Client: The target is a SWIM-type domain-containing protein: MQEKLKKAKKLVREGKVKIDLISRARIYFQVEGESEVHTVILDRERNRWSCDCAYFALKEKECSHILAAKIFLKKNLRK

The starting nanobody, numbered sequentially along its chain, is: EVQLVESGGGVVQPGGSLRLSCVASRIDLSSLMVAWYRQTPGNQRDWLATININRRIFYADSVKGRFTVSRDNAKNTVYLQMNSLRPEDTALYYCRDLLNGYWGQGTLVTVSS

Predicted complex (target, then binder):
């Protein structure tokens, strides 16, 4: 958990998180990981986050990519 | 209600090939992230591959080069092409809608002499 947070904060600070598209139902993020770029999706109607990475597919829990997208979004909403 | 149905499982000899299908009803597969998994009795489920909404595909190292995922939007179907099959590929294979969390029922693949 602590290592995951450190990774996520690093991704945000390094500009590795971008918003691709915002719609009424979904926000799409691209998150550059160590080897691959991953898609993170927020389902705004259900408040449900998902990611195409192996960790999320296997554990069904918040990966560092999702956490990075959450941090990024929170920072940008304050502006 | 959304349902995912796998098919194409069966018995095949080592070195053989099979193509599994995952058909969605009541939802457009092109708007989903779909993943393939397999499970053997008494073990945790293994992730195999994911195809996202923009057709980018990720594979587990254990199947890279042998398994290929594709999507046919006209048939609302995701495929898993399995080549060079080995006895250790024997398992119940599932597809899953990662975006909404729906599971299929599974299709059995047996690789034996």
């Amino acid at each position: 958990m602590q290592e995951k947070l450190k990774k996520a904060k690093k991704l945000v600070r390094e500009g590795k998180v971008k918003i691709d598209l915002i719609s009424r139902a979904r926000i799409y993020f691209q998150v550059e990981g160590e080897s691959e770029v991953h898609t993170v999706i927020l389902d705004r109607e259900r408040n449900r986050w998902s990611c195409d990475c192996a960790y999320f597919a296997l554990k069904e829990k918040e990966c560092s990519h999702i956490l990075a997208a959450k941090i990024f979004l929170k920072k940008n909403l304050r502006k | 209600e959304v349902q995912l149905v796998e098919s194409g499982g069966g018995v095949v000899q080592p070195g053989g090939s099979l193509r599994l299908s995952c058909v969605a009803s009541r939802i457009d597969l092109s708007s989903l992230m779909v993943a393939w998994y397999r499970q053997t009795p008494g073990n945790q489920r293994d992730w195999l591959a994911t195809i996202n909404i923009n057709r980018r595909i990720f594979y587990a190292d254990s199947v890279k080069g042998r398994f290929t995922v594709s999507r046919d939007n006209a048939k609302n179907t995701v495929y898993l092409q399995m080549n060079s099959l080995r006895p250790e590929d024997t398992a119940l294979y599932y597809c899953r809608d990662l975006l909404n969390g729906y599971w299929g029922q599974g299709t059995l693949v047996t690789v034996s002499s």

Consultant: Every structure and change in binding here is computed rather than measured.

Client: Would the nanobody bind better or worse after L99W?

Consultant: Far worse, the prediction says. In CDR3, L99 rests against the target's R26 and I41, and its backbone hydrogen-bonds to the target's R48. With tryptophan there is no reliable pose, perhaps because the double ring is too bulky for that spot.

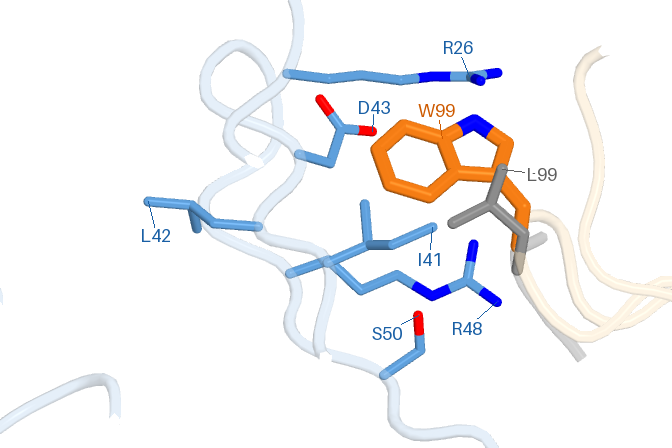
L99W beside target R26, I41 and R48, with the old side chain gray, the new one orange and target residues blue. Here and below, any dashes link polar atoms that lie close in one sampled model; the description keeps to bonds found in a majority of the models.

Client: Gain, loss or no change from S31D/F58R?

Consultant: A predicted loss. S31 in CDR1 makes a backbone hydrogen bond to target R26, while F58 in CDR2 lies against target E36, H38 and D52. The new charges look complementary to those neighbors, yet the variant cannot be placed with confidence, and either mutation could be responsible.

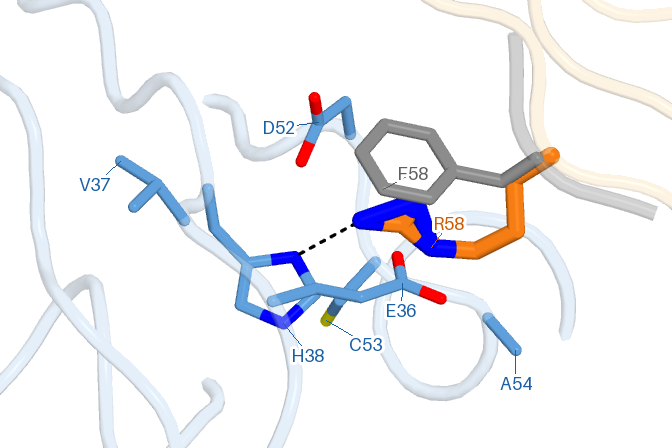
F58R near target E36, H38 and D52.

Client: Does R96A weaken binding?

Consultant: Yes, sharply, in the model. R96 in CDR3 touches target E60 and forms a salt bridge with it. Alanine can do neither, and no dependable pose remains. That pairing seems to outweigh any repulsion between R96 and the target's nearby R48.

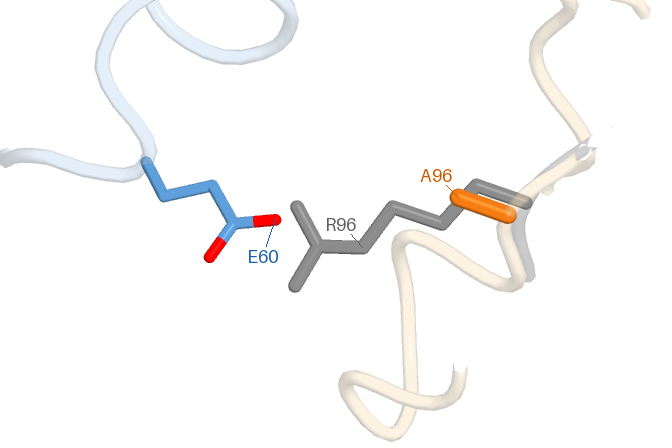
R96A opposite target E60.

Client: What happens to binding when the nanobody carries N52D?

Consultant: It is predicted to improve, making this the running best. The binder's N52, in CDR2, touches and hydrogen-bonds to the target's D52. Aspartate keeps the touch but hydrogen-bonds to target T39 instead. Binder I53 also gains contact with T39, and binder R56 a hydrogen bond to target Q30. These additions may compensate for putting two negative charges close together.

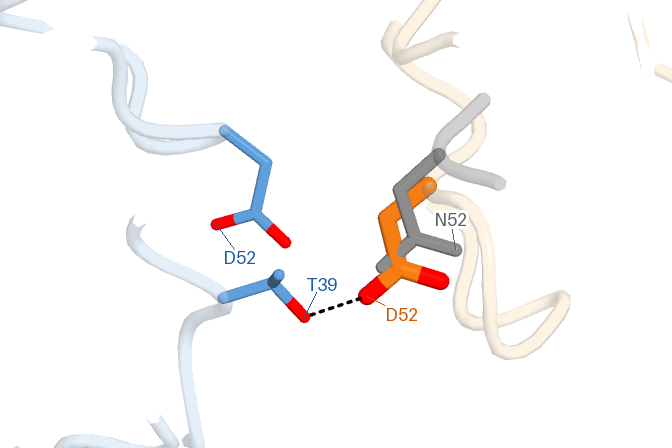
N52D beside target T39 and D52.

Client: Would the running best bind better or worse with F58L/L99P?

Consultant: Much worse, apparently, with no trustworthy pose predicted. Leucine removes the binder's ring from target E36, H38 and D52. Proline restricts the CDR3 backbone and lacks an amide hydrogen, which could disturb the bond to target R48. Their effects cannot be separated.

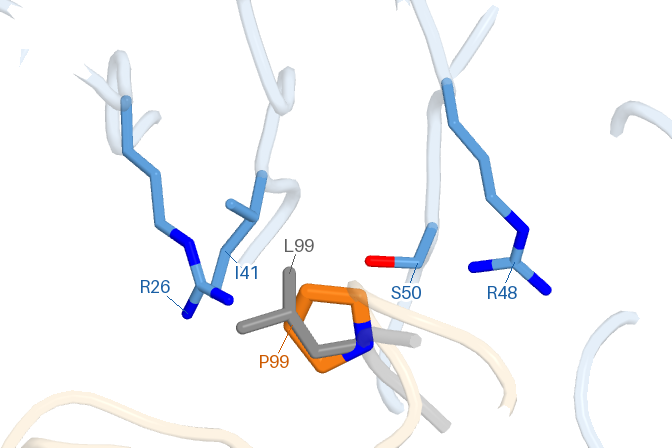
L99P among target R26, I41, R48 and S50.

Client: Is R96S/N100W a gain, a loss or no change?

Consultant: A large computed loss, again without a settled pose. Serine cannot replace the salt bridge to target E60, and tryptophan displaces a CDR3 asparagine that hydrogen-bonds to target R46. Losing R96 was already costly alone, so this says little about N100W.

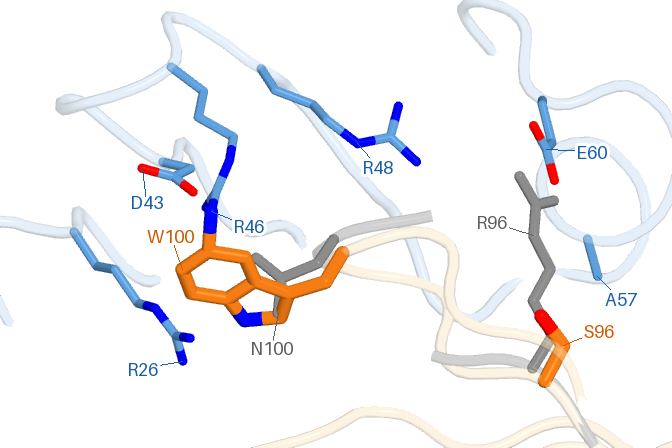
R96S/N100W with target R46, R48 and E60.

Client: Does L99I weaken binding?

Consultant: No, it is predicted to strengthen it, and joins N52D in the running best. Like leucine, isoleucine meets target R26 and I41 and keeps the backbone bond to R48, so the contacts don't explain the gain. Branching closer to the backbone might steady the loop.

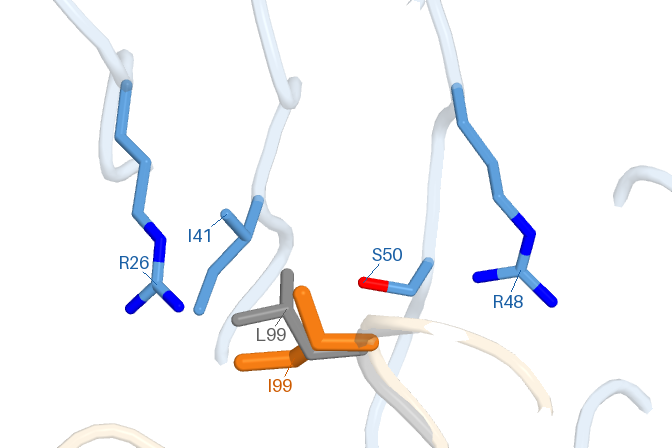
L99I against target R26, I41 and R48.

Client: What happens to binding with L98G?

Consultant: It is expected to deteriorate badly. L98 in CDR3 sits on target A57 and makes a backbone hydrogen bond to target R48. Glycine leaves the pose uncertain, plausibly because it removes a nonpolar contact and loosens the backbone.

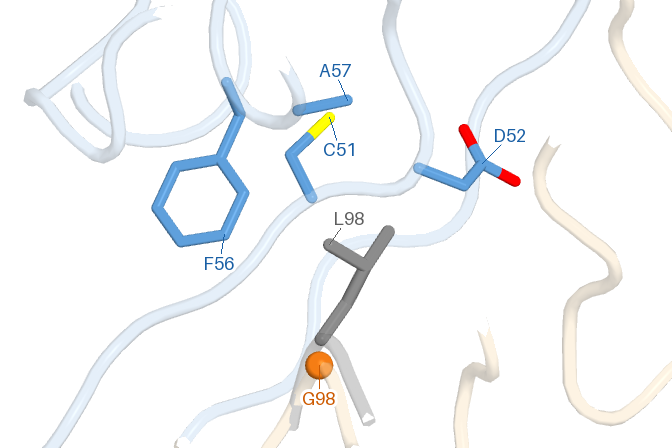
L98G near target F56 and A57.

Client: Better or worse after F58P?

Consultant: Far worse by prediction, with no convincing placement on the target. Proline gives up the broad aromatic surface that meets target E36, H38 and D52. It may also distort the binder's strand, so the ring's loss need not be the whole cause.

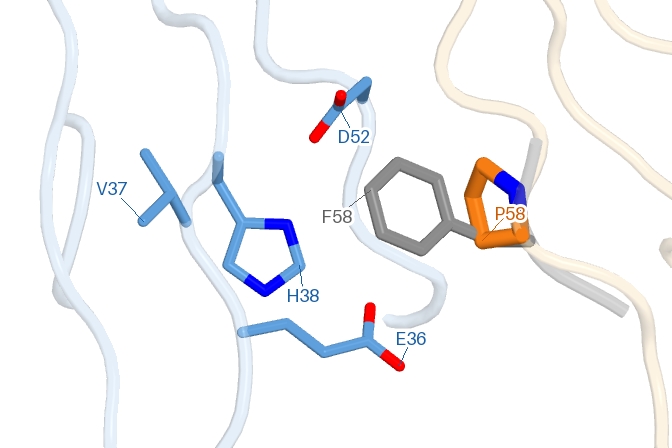
F58P facing target E36, H38 and D52.

Client: Gain, loss or no change from R56E?

Consultant: A heavy loss in the model. In the running best, this CDR2 arginine hydrogen-bonds to target Q30 and T39 and leans on V37. Glutamate holds no lasting contact. It cannot donate hydrogen bonds as arginine does, and the target's E36 may repel it.

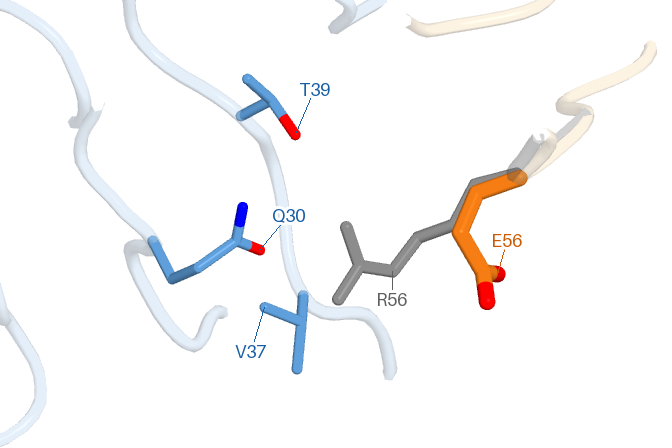
R56E near target Q30, V37 and T39.

Client: Does D52S/L98P weaken binding?

Consultant: Yes, it is predicted to. Serine still touches the target's D52 but loses the hydrogen bond to T39. Proline keeps the backbone bond to target R48 while trading A57 for F56 and E60. The whole nanobody shifts: its M33 leaves target T39, I41 and S50 for F56, and its framework Y37 and W47 form new hydrogen bonds. The new seating seems poorer, though neither mutation can be singled out.

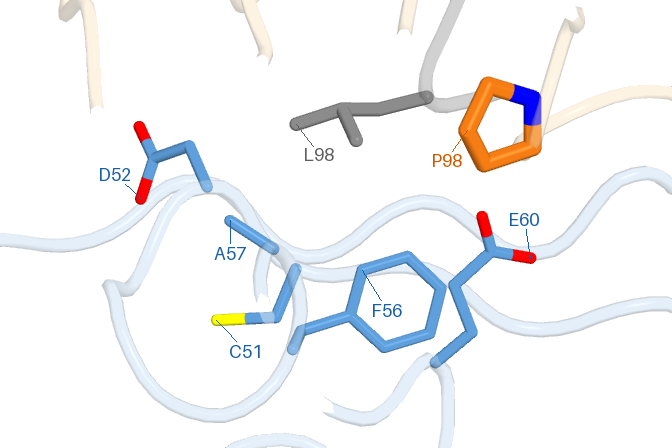
L98P with target F56, A57 and E60.

Client: What happens when the binder carries D52R/N54D?

Consultant: Predicted binding falls steeply. Arginine forms salt bridges with target E36 and D52 and a hydrogen bond to V37's backbone, and binder R56 also pairs with E36. But both mutated CDR2 positions lose their hydrogen bonds to target T39, leaving D54 without a stable partner. Binder M33 and I53 leave T39 too, and binder T50 leaves target D52. The salt bridges apparently cannot repay those losses.

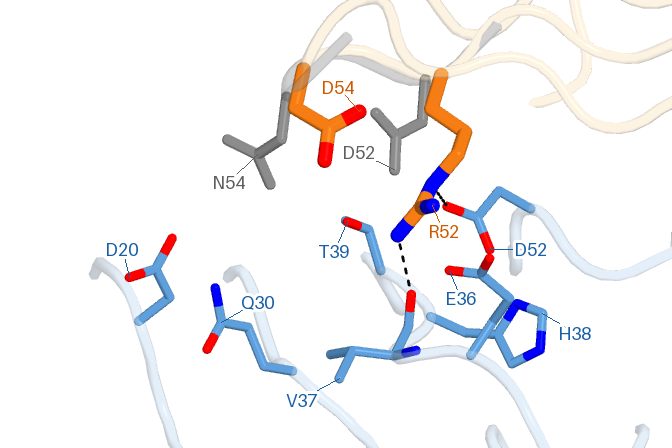
D52R/N54D around target E36, V37, T39 and D52.

Client: Would binding be better or worse after L98Y?

Consultant: Much worse, as modelled. Tyrosine retains the contacts with target A57 and R48 and spreads onto S50, C51 and F56. Elsewhere, binder R96 no longer presses against target E60, binder I53 leaves target I41, and binder S31 switches its backbone bond from target R26 to Y28. The larger ring may gain its contacts by unsettling others.

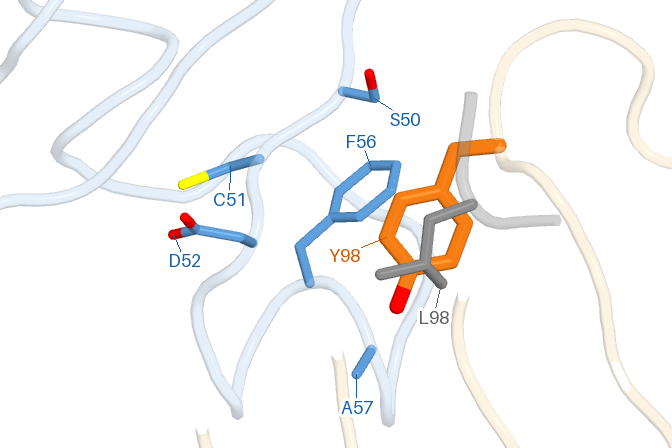
L98Y against target S50, C51, F56 and A57.

Client: Gain, loss or no change from L98Q?

Consultant: A predicted loss. Glutamine preserves the backbone bond to target R48 but gives up A57. Binder M33 loses target S50, and R96 its close packing on E60, despite small additions at target T39 and R46. A polar amide seems a poor substitute for leucine against alanine's methyl group.

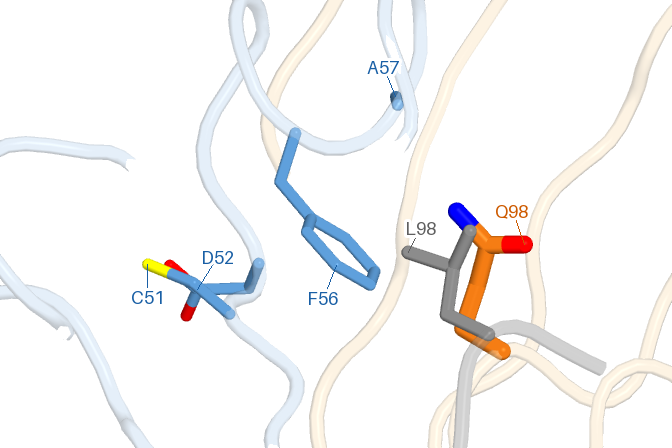
L98Q near target C51, F56 and A57.

Client: Does M33F/R56K weaken binding?

Consultant: No, the prediction is stronger binding, and both enter the running best. In CDR1, phenylalanine covers the same target residues as methionine, T39, I41, S50, C51 and D52, with a more rigid side chain. Lysine trades arginine's bonds to target Q30 and T39 for a salt bridge with E36 and a hydrogen bond to V37's backbone. Binder D52 and I53 lose their links to T39, while R96 is no longer close to the like-charged target R48. Either mutation, or both, could supply the gain.

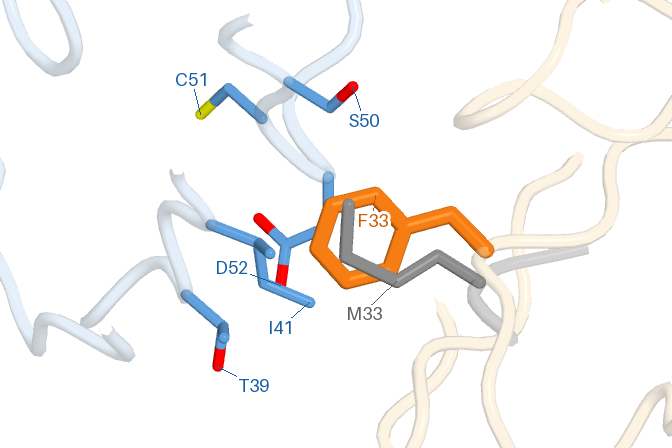
M33F over target T39, I41, S50, C51 and D52.

Client: What happens to binding with L98D?

Consultant: It is expected to deteriorate severely, and no reliable pose emerges. In the running best, L98's contact is with target A57. Aspartate would put a charge against that nonpolar surface, close to the target's acidic E60, which is probably unfavorable.

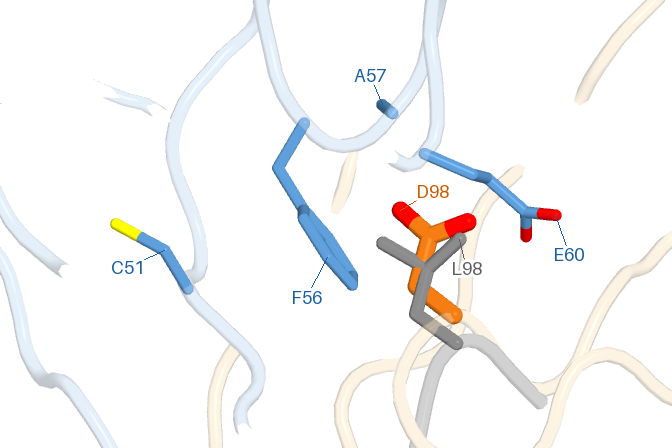
L98D, laid onto the earlier design's pose, near target F56, A57 and E60.

Client: Would it bind better or worse after F33L?

Consultant: Worse, according to the model. Leucine keeps target I41, S50, C51 and D52 but no longer reaches T39, and binder I53 loses I41. New hydrogen bonds from binder S31 to target R26 and Y28, and from binder D52 to T39, do not make up for it. The broader ring appears to fill this surface better than leucine.

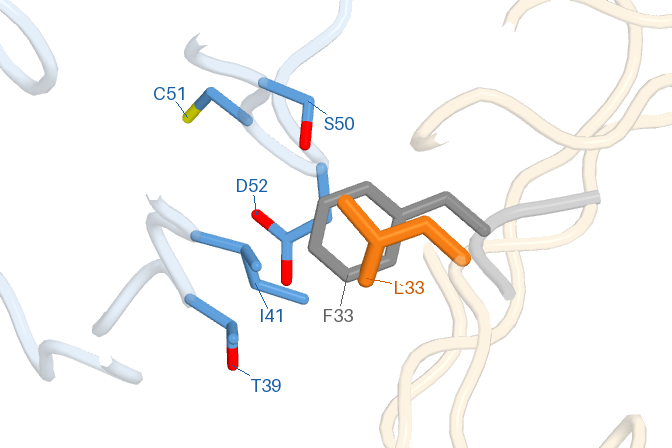
F33L over target T39, I41, S50, C51 and D52.

Client: Which design comes out best overall?

Consultant: The one carrying M33F/N52D/R56K/L99I, predicted to bind far better than the start, with a confidently modelled interface: EVQLVESGGGVVQPGGSLRLSCVASRIDLSSLFVAWYRQTPGNQRDWLATIDINRKIFYADSVKGRFTVSRDNAKNTVYLQMNSLRPEDTALYYCRDLINGYWGQGTLVTVSS

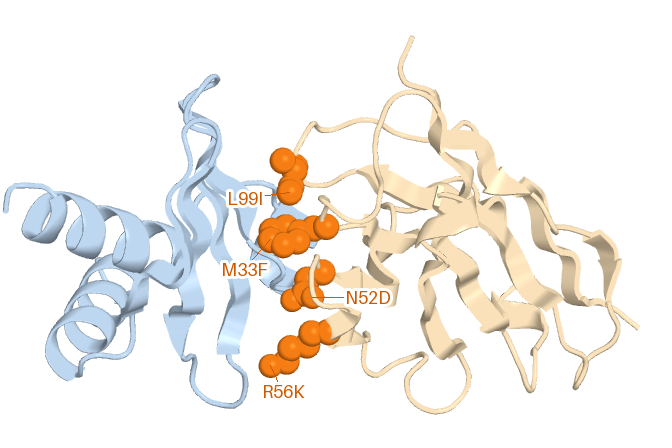
The final complex, with the target pale blue, the binder pale orange and the side chains that differ from the start as orange spheres.

Client: So what does this target want from a binder?

Consultant: The predictions favor nonpolar side chains of the right size, flanked by positive charges. Binder position 33 prefers phenylalanine to leucine on the patch around target T39, I41 and C51. Position 98 does best with leucine on target A57, where the framework's Y37 and W47 also sit. Position 99 favors isoleucine, its backbone bonded to target R48, and F58 is worth keeping against target E36, H38 and D52.

At the flanks, the predictions favor R96 paired with target E60, and a basic residue at binder position 56, where lysine reaches target E36. Binder position 52 prefers aspartate to asparagine despite the neighboring acid, though its bond to T39 is absent from the final design. Binder S31 and N100 hydrogen-bond to target R26 and R46, but neither is tested alone.

The models argue against tryptophan at binder position 99, proline at 58, glutamate at 56, shortening R96, and making 98 tiny, bulky, polar or charged. Extra contacts or salt bridges are not expected to be enough when they cost the packing already in place.